Redesigning a nanobody against a Copia-like N-terminal domain

The target was a retrotransposon Copia-like N-terminal domain-containing protein from Phaseoleae, possibly just one domain of it: MASLGPILPISGTPTITTEKLNGKNYLSWAASMELWFLGQGYHNHLEMEDPEGSDESRAKWKKLDFQLCVVLWQSVETGILGTLRAFKTCYSFWKKAQNIYANDI

The starting binder was a nanobody (VHH): QVQLVESGGGLVQAGGSLRLSCTASGRTSSIVTMAWFRQAPGKEREFLATVIWSNGSTYYMDSVKGRFTISRDKGKNTVYLQMDSLKPEDTAVYYCTALALYGGLRRYWGQGTQVTVSS

Structure prediction before any mutation:
């Protein structure tokens, strides 16, 4: 399994060990990414679009959110990324990936 | 939905051990991961450990690695947290959670069980 490589901090944090999202492996991919966000302390970026707070704290949150969203972009197969690239927040990307690829309903 | 029932909390002396259990019921076939969190008085809720339900892979935060062990029994739909070498700072309410696919990916929470570690 290919790791998400050098753009991910792995020291003291979970290692992403699943294959990239490929349309057949949503549950494995989702579990690994959710764990990574938990281990980084950023799980709330999967749960909400825009936090409450001062203008400064919201700006810091949004900058980090986009950096985290790039991790999500890199975690999917190239063909899938074309569908999902329009989603530039972790929350919107996460929800859209779930909507398209979570086929247990 | 998934319902979670925790047990095993209580009072224990520092250096001691305690084993928490959490049994899932309902749509348990949709469980993706189970995990333990805790919340000490006046502190934010802290993620501790998780197990991927399908293959048993585990992950631990550094604060508990080497002292706590998460394990699962798929046949009983039960996750365990074995807590060894307990310290007073481990005193908290411990929460079992399940991440499950039901109309979307949702996290379900137990009611929590109190663990108190006395010196």

The site was a largely hydrophobic helical surface, including the target's Leu27, Ala31, Leu35 and Leu38, with acidic Glu34 in its midst and a loop around Pro14 alongside. The nanobody met it mainly with CDR2, CDR3 and the framework residues Phe37 and Phe47. Numbering is sequential along each chain and follows no antibody scheme.

All structures and binding effects here were predicted by computer, not measured in a lab. Each step modified the best design so far, called the template.

1. S54T altered a CDR2 serine with no lasting target contact, and G103Y a CDR3 glycine that grazed the target's Ile105. The pair was predicted to be neutral, so the template stayed. The binder shifted, but Thr54 remained free and Tyr103 only brushed the target's Gln98. The added ring apparently found little surface to cover.

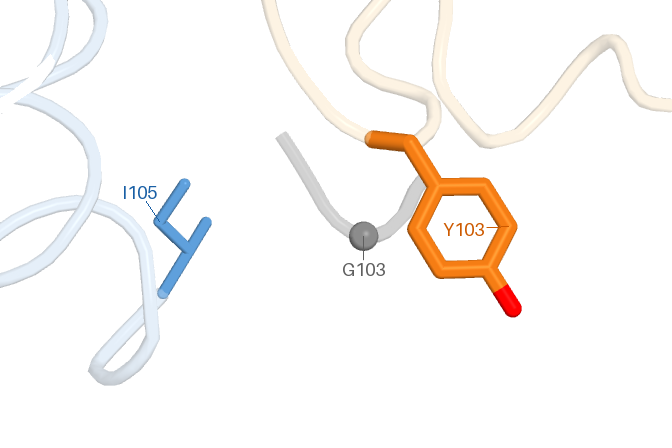
G103Y near the target's Ile105, with the old side chain gray, the new one orange and target residues blue. Dashes in these pictures mark polar contacts in a single prediction; only those that persist from model to model count as bonds in the text.

2. Y59Q replaced a CDR2 tyrosine resting on the target's Thr13, Pro14 and Leu35, while R107Y replaced the CDR3 arginine that formed a salt bridge with its Glu34. The variant was predicted to bind far more weakly and was dropped. No reliable binding mode emerged. Tyrosine cannot balance the glutamate's charge, a plausible cause, although the two changes were not separated.

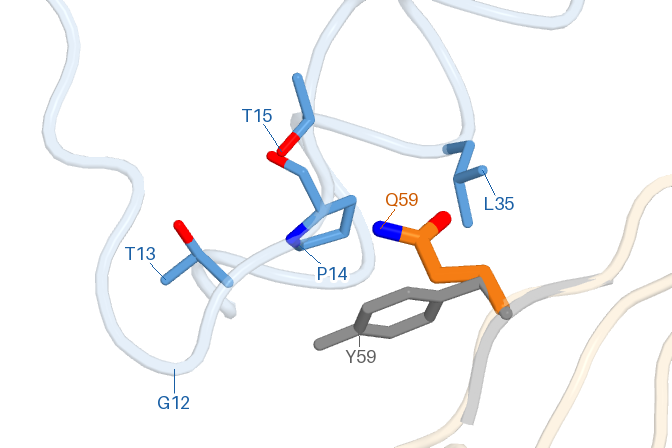
Y59Q, overlaid on the earlier pose, with the target's Thr13, Pro14, Thr15 and Leu35.

3. Two charges entered CDR3: L101R at a leucine lying against the target's Leu27, and G103D at the glycine near its Ile105. The result was a large predicted loss, with no dependable placement on the target. Either charge may have been costly, since charged groups give up favorable hydration when pressed against hydrophobic side chains.

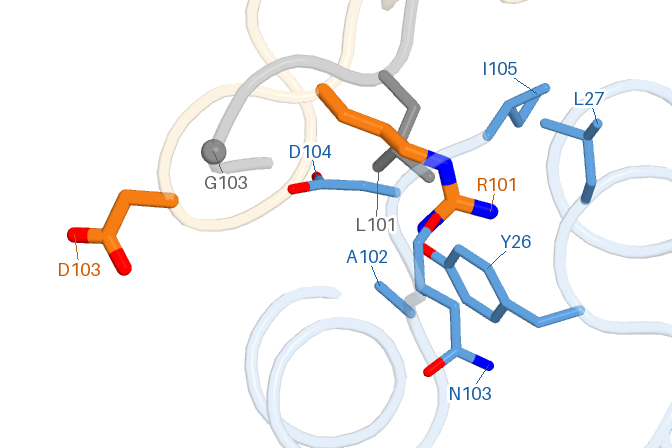
L101R and G103D beside the target's Tyr26, Leu27, Asp104 and Ile105.

4. G104N gave a side chain to a CDR3 glycine that skimmed the target's Gln98, and R107A shortened the partner of its Glu34. This design badly underperformed in silico, and its position on the target was uncertain. Alanine cannot form the salt bridge, so both variants lacking Arg107 had now lost, though asparagine might also have disturbed the loop.

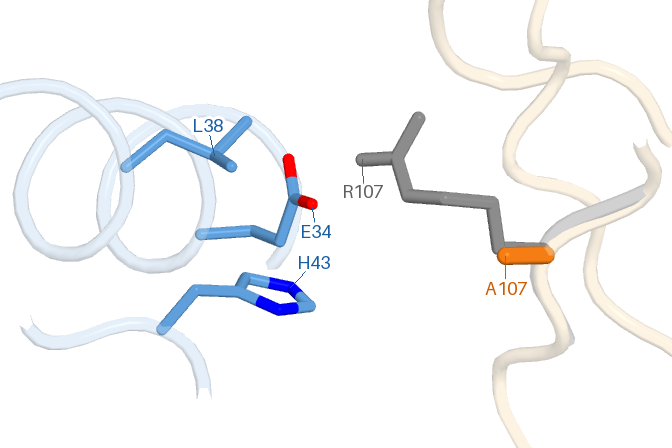
R107A, superimposed on the earlier pose, with the target's Glu34, Leu38 and His43.

5. L101D put an acid in place of the leucine on the target's Leu27, and G103F added a ring at the glycine by its Ile105. Together they were expected to reduce affinity sharply, leaving the starting design as the template. The complex could not be modelled with confidence. A similar ring had been tolerated at 103 in step 1, so suspicion fell on Asp101, a poor partner for leucine.

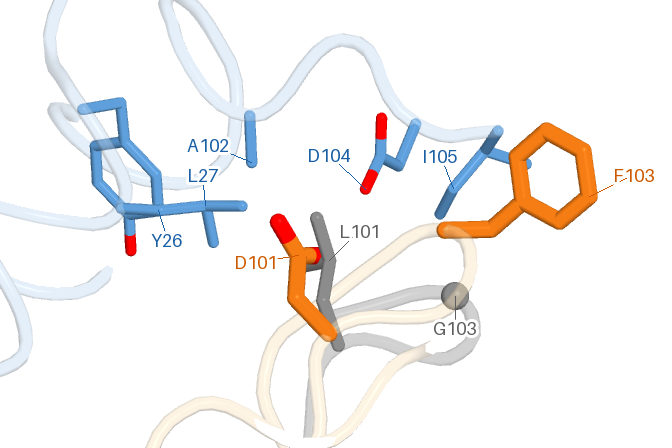
L101D and G103F near the target's Tyr26, Leu27 and Ile105.

6. Y59Q again replaced the tyrosine on the target's Thr13, Pro14 and Leu35, this time with R106K, at a CDR3 arginine that made no steady contact. The variant was predicted to bind much more tightly and became the template. Gln59 hydrogen-bonded to the target's Thr15 backbone, while Lys106 stayed free. The binder also resettled: its Phe37 reached Leu35, Phe47 moved from Leu38 to Pro14, and Met61 met Gly12. A slim, polar amide probably suited the loop's exposed backbone better than a ring, although Lys106 may have contributed. In hindsight, R107Y looked the likelier problem in step 2.

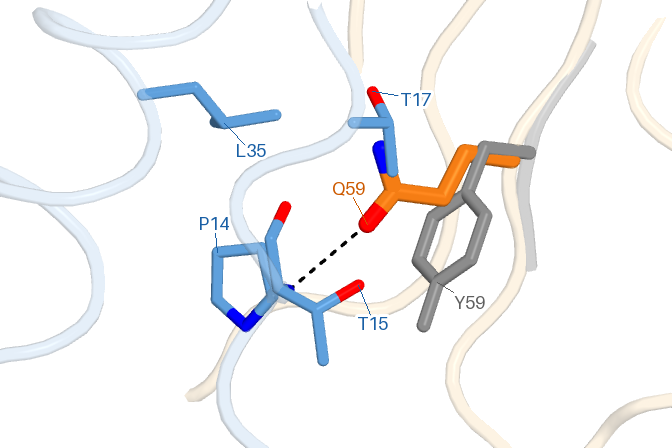
Y59Q with the target's Pro14, Thr15, Thr17 and Leu35, the old binder overlaid on the new pose.

7. Q59Y restored tyrosine where glutamine had bonded to the target's Thr15, and Y102D replaced a CDR3 tyrosine without a stable contact. The combination was predicted to be strongly deleterious and was discarded. Tyr59 returned to the target's Pro14 and Leu35, the framework contacts gained in step 6 vanished, and Asp102 made no steady contact. Since Lys106 was still present, the reversal suggested that position 59 governed how the binder sat.

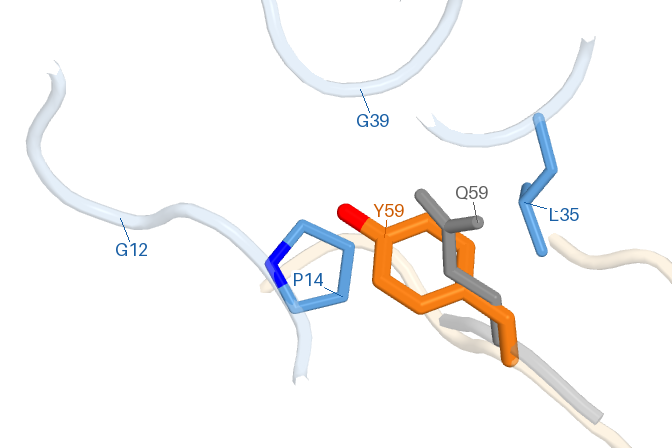
Q59Y with the target's Gly12, Pro14 and Leu35, the old binder superimposed on the new pose.

8. L99T altered a CDR3 leucine nestled against the target's Ala31 and Glu34, and G104N the glycine bordering its Gln98. A large predicted loss followed, and no convincing pose was found. Threonine is shorter and more polar than leucine and may have covered the helix poorly. However, Asn104 had also been present in step 4, so either change could have been responsible.

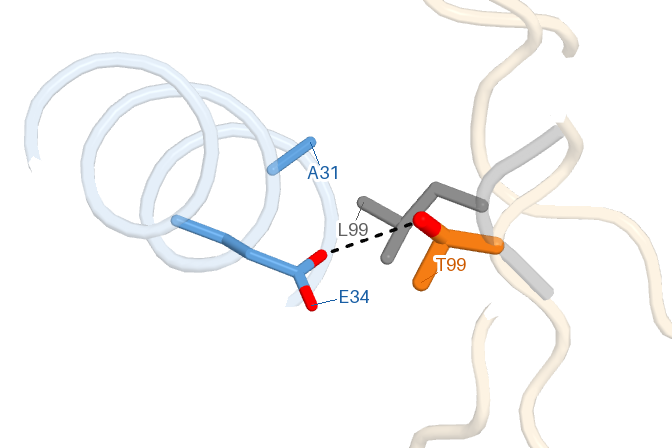
L99T facing the target's Ala31 and Glu34.

9. I52T changed a CDR2 isoleucine with no regular target contact, while G104P changed the glycine at the edge of the target's Gln98. The design outperformed the template in silico and took its place. Thr52 stayed out of contact, Pro104 only grazed the target's Lys95 and Gln98, and the binder's Met61 picked up Pro14. These contacts explained little. Proline may have stiffened CDR3 in a useful shape, but its effect was not separated from that of Thr52.

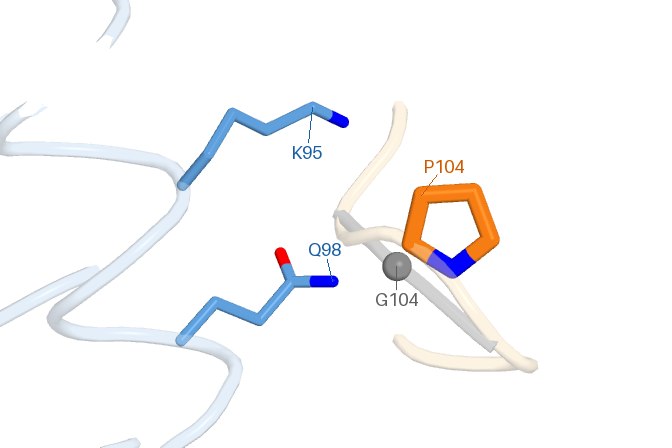
G104P beside the target's Lys95 and Gln98.

10. Y102K replaced a tyrosine that now brushed the target's Ile105. L105Y enlarged the binder's Leu105 in CDR3, which lay on the target's Ala30 and Trp94 and bonded through its backbone to Gln98. Predicted binding was much weaker, and the template was kept. With no trustworthy pose, the cause was unclear: tyrosine may have been too large for the space beside Trp94, or the loop may have needed its ring at 102.

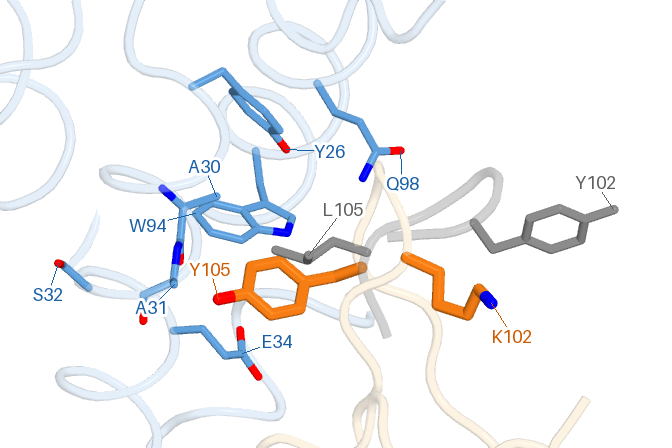
L105Y and Y102K with the target's Tyr26, Ala30, Trp94 and Gln98.

11. L101M exchanged the leucine on the target's Leu27 for a more flexible hydrophobic residue, and G103D put an acid at the glycine now skimming its Gln98. This pair was expected to reduce affinity greatly, and it gave no well-defined complex. Because methionine is a mild substitute, Asp103, shared with step 3, seemed the stronger suspect. Repulsion from the target's nearby Asp104 was one possibility.

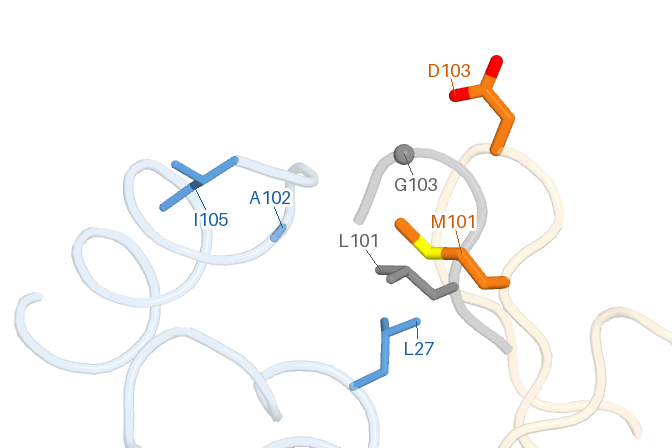
L101M and G103D near the target's Leu27, Ala102 and Ile105.

12. L99M replaced the leucine on the target's Ala31 and Glu34. R107G removed the arginine side chain, which both paired with Glu34 and leaned on Leu38. The variant underperformed in silico by a wide margin and could not be placed reliably. Glycine offers neither charge nor a packing surface, which probably mattered, although Met99 was not cleared.

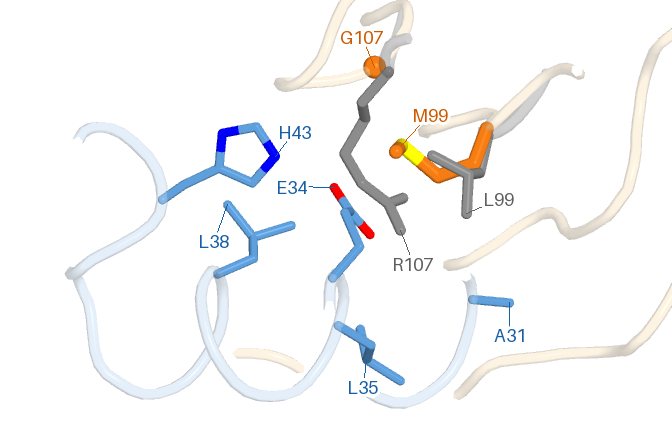
L99M and R107G, overlaid on the earlier pose, with the target's Ala31, Glu34 and Leu38.

13. L101W put a large ring system in place of the leucine touching the target's Leu27, and G103K added a base at the glycine near its Gln98. The pair was predicted to be beneficial and became the template. Trp101 spread across the target's Tyr26, Leu27, Gln98, Ala102 and Ile105, whereas Lys103 merely grazed Ile105. The binder's Gln59 gained a hydrogen bond to Thr17, but Met61 left Pro14, and Leu105 lost Trp94 and its backbone bond to Gln98. Tryptophan probably filled a broad patch that leucine had only partly covered, though help from lysine could not be excluded.

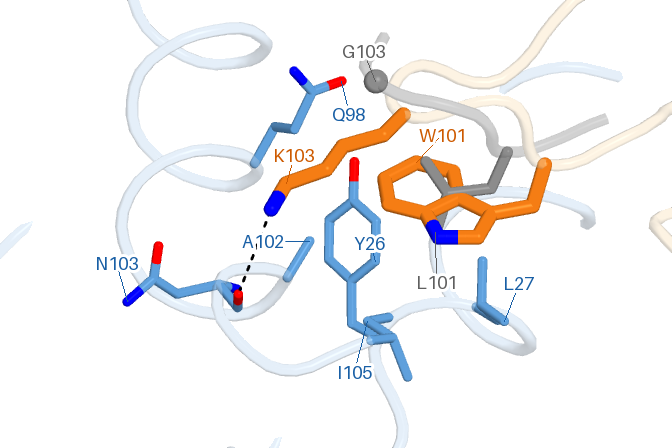
L101W and G103K with the target's Tyr26, Leu27, Gln98, Ala102 and Ile105.

14. L99G removed the side chain lying on the target's Ala31 and Glu34, and W101P replaced the tryptophan spanning the patch around its Leu27. The changes were predicted to be highly deleterious and were not kept. Gly99 made no lasting contact and Pro101 reached only Leu27. The binder's Gln59 traded its Thr17 bond for contact with Ile16, and Arg107 slipped off Leu38. Losing so much nonpolar packing was the likely cause.

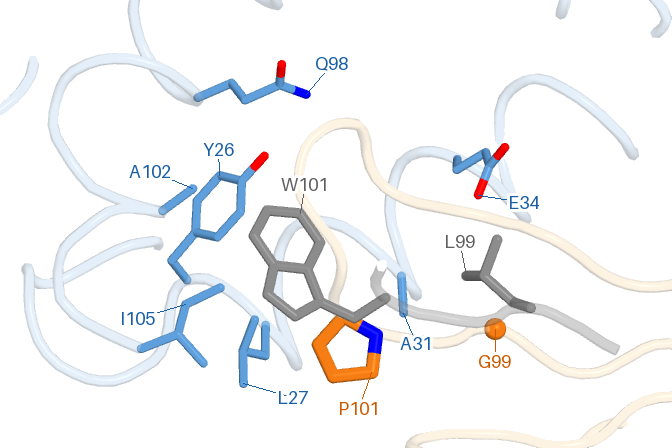
W101P and L99G opposite the target's Tyr26, Leu27, Ala31, Glu34 and Ile105.

15. W101L returned leucine to the position covering the target's Tyr26 and Leu27, while L105K put a charge in place of the leucine on its Ala30. Affinity was expected to fall steeply, and the template stood. No credible pose remained. Earlier templates had docked well with Leu101, so giving up tryptophan was probably not the whole explanation; lysine likely suited the nonpolar spot at Ala30 poorly.

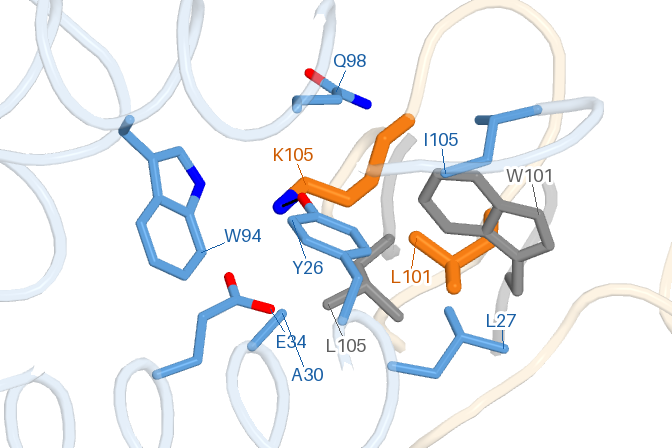
W101L and L105K near the target's Tyr26, Leu27, Ala30 and Trp94.

16. P104R replaced the proline skirting the target's Gln98, and R107K swapped one base for another at the contact with its Glu34 and Leu38. The outcome was a large predicted loss, and the variant was set aside. Yet Lys107 kept both contacts and added packing and a hydrogen bond with the target's His43, while Arg104 still brushed Gln98. The binder's Phe47 lost Leu35, but its Met61, Leu99 and Leu105 gained contacts, so the contacts did not account for the result. Proline's rigidity or arginine's broader hydrogen bonding at 107 may have been missed.

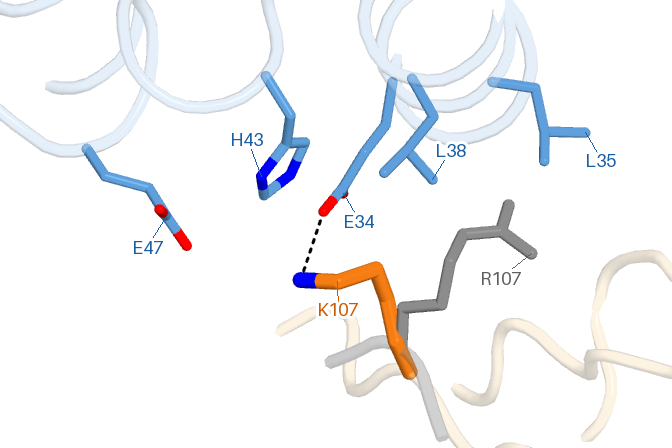
R107K with the target's Glu34, Leu38 and His43.

The best design came from step 13 and carried I52T, Y59Q, L101W, G103K, G104P and R106K. It was predicted to bind much more tightly than the starting nanobody, with a confidently modelled interface.

Final sequence: QVQLVESGGGLVQAGGSLRLSCTASGRTSSIVTMAWFRQAPGKEREFLATVTWSNGSTQYMDSVKGRFTISRDKGKNTVYLQMDSLKPEDTAVYYCTALAWYKPLKRYWGQGTQVTVSS

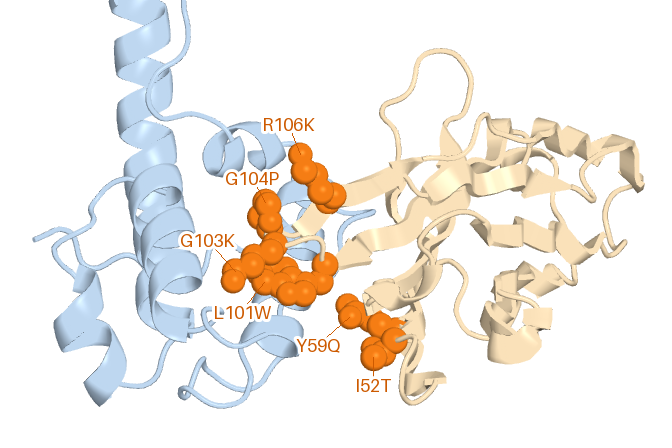
The final complex, with the target pale blue, the binder pale orange and side chains that differ from the start as orange spheres.

For this target, the predictions favored hydrophobic cover along the helices with a polar anchor at the neighboring loop. That meant tryptophan at binder position 101 for the patch around the target's Tyr26, Leu27 and Ile105, and leucines at 99 and 105 over its Ala31 and Ala30. Arginine at 107 paired with the target's Glu34, and glutamine at 59 hydrogen-bonded to its Thr15 backbone and Thr17. The binder's Phe37, Phe47, Thr50 and Trp109 covered the Leu35 and Leu38 surface, with Phe47 also bonding backbone to backbone with Gly12. Proline at 104 may have helped by shaping CDR3.

The predictions disfavored replacing Arg107, even with lysine, shrinking Leu99, putting a charge or proline at 101, lysine or tyrosine at 105, aspartate at 103 or asparagine at 104, and restoring tyrosine at 59. All were tested in pairs, so each warning remained an inference about the individual residue.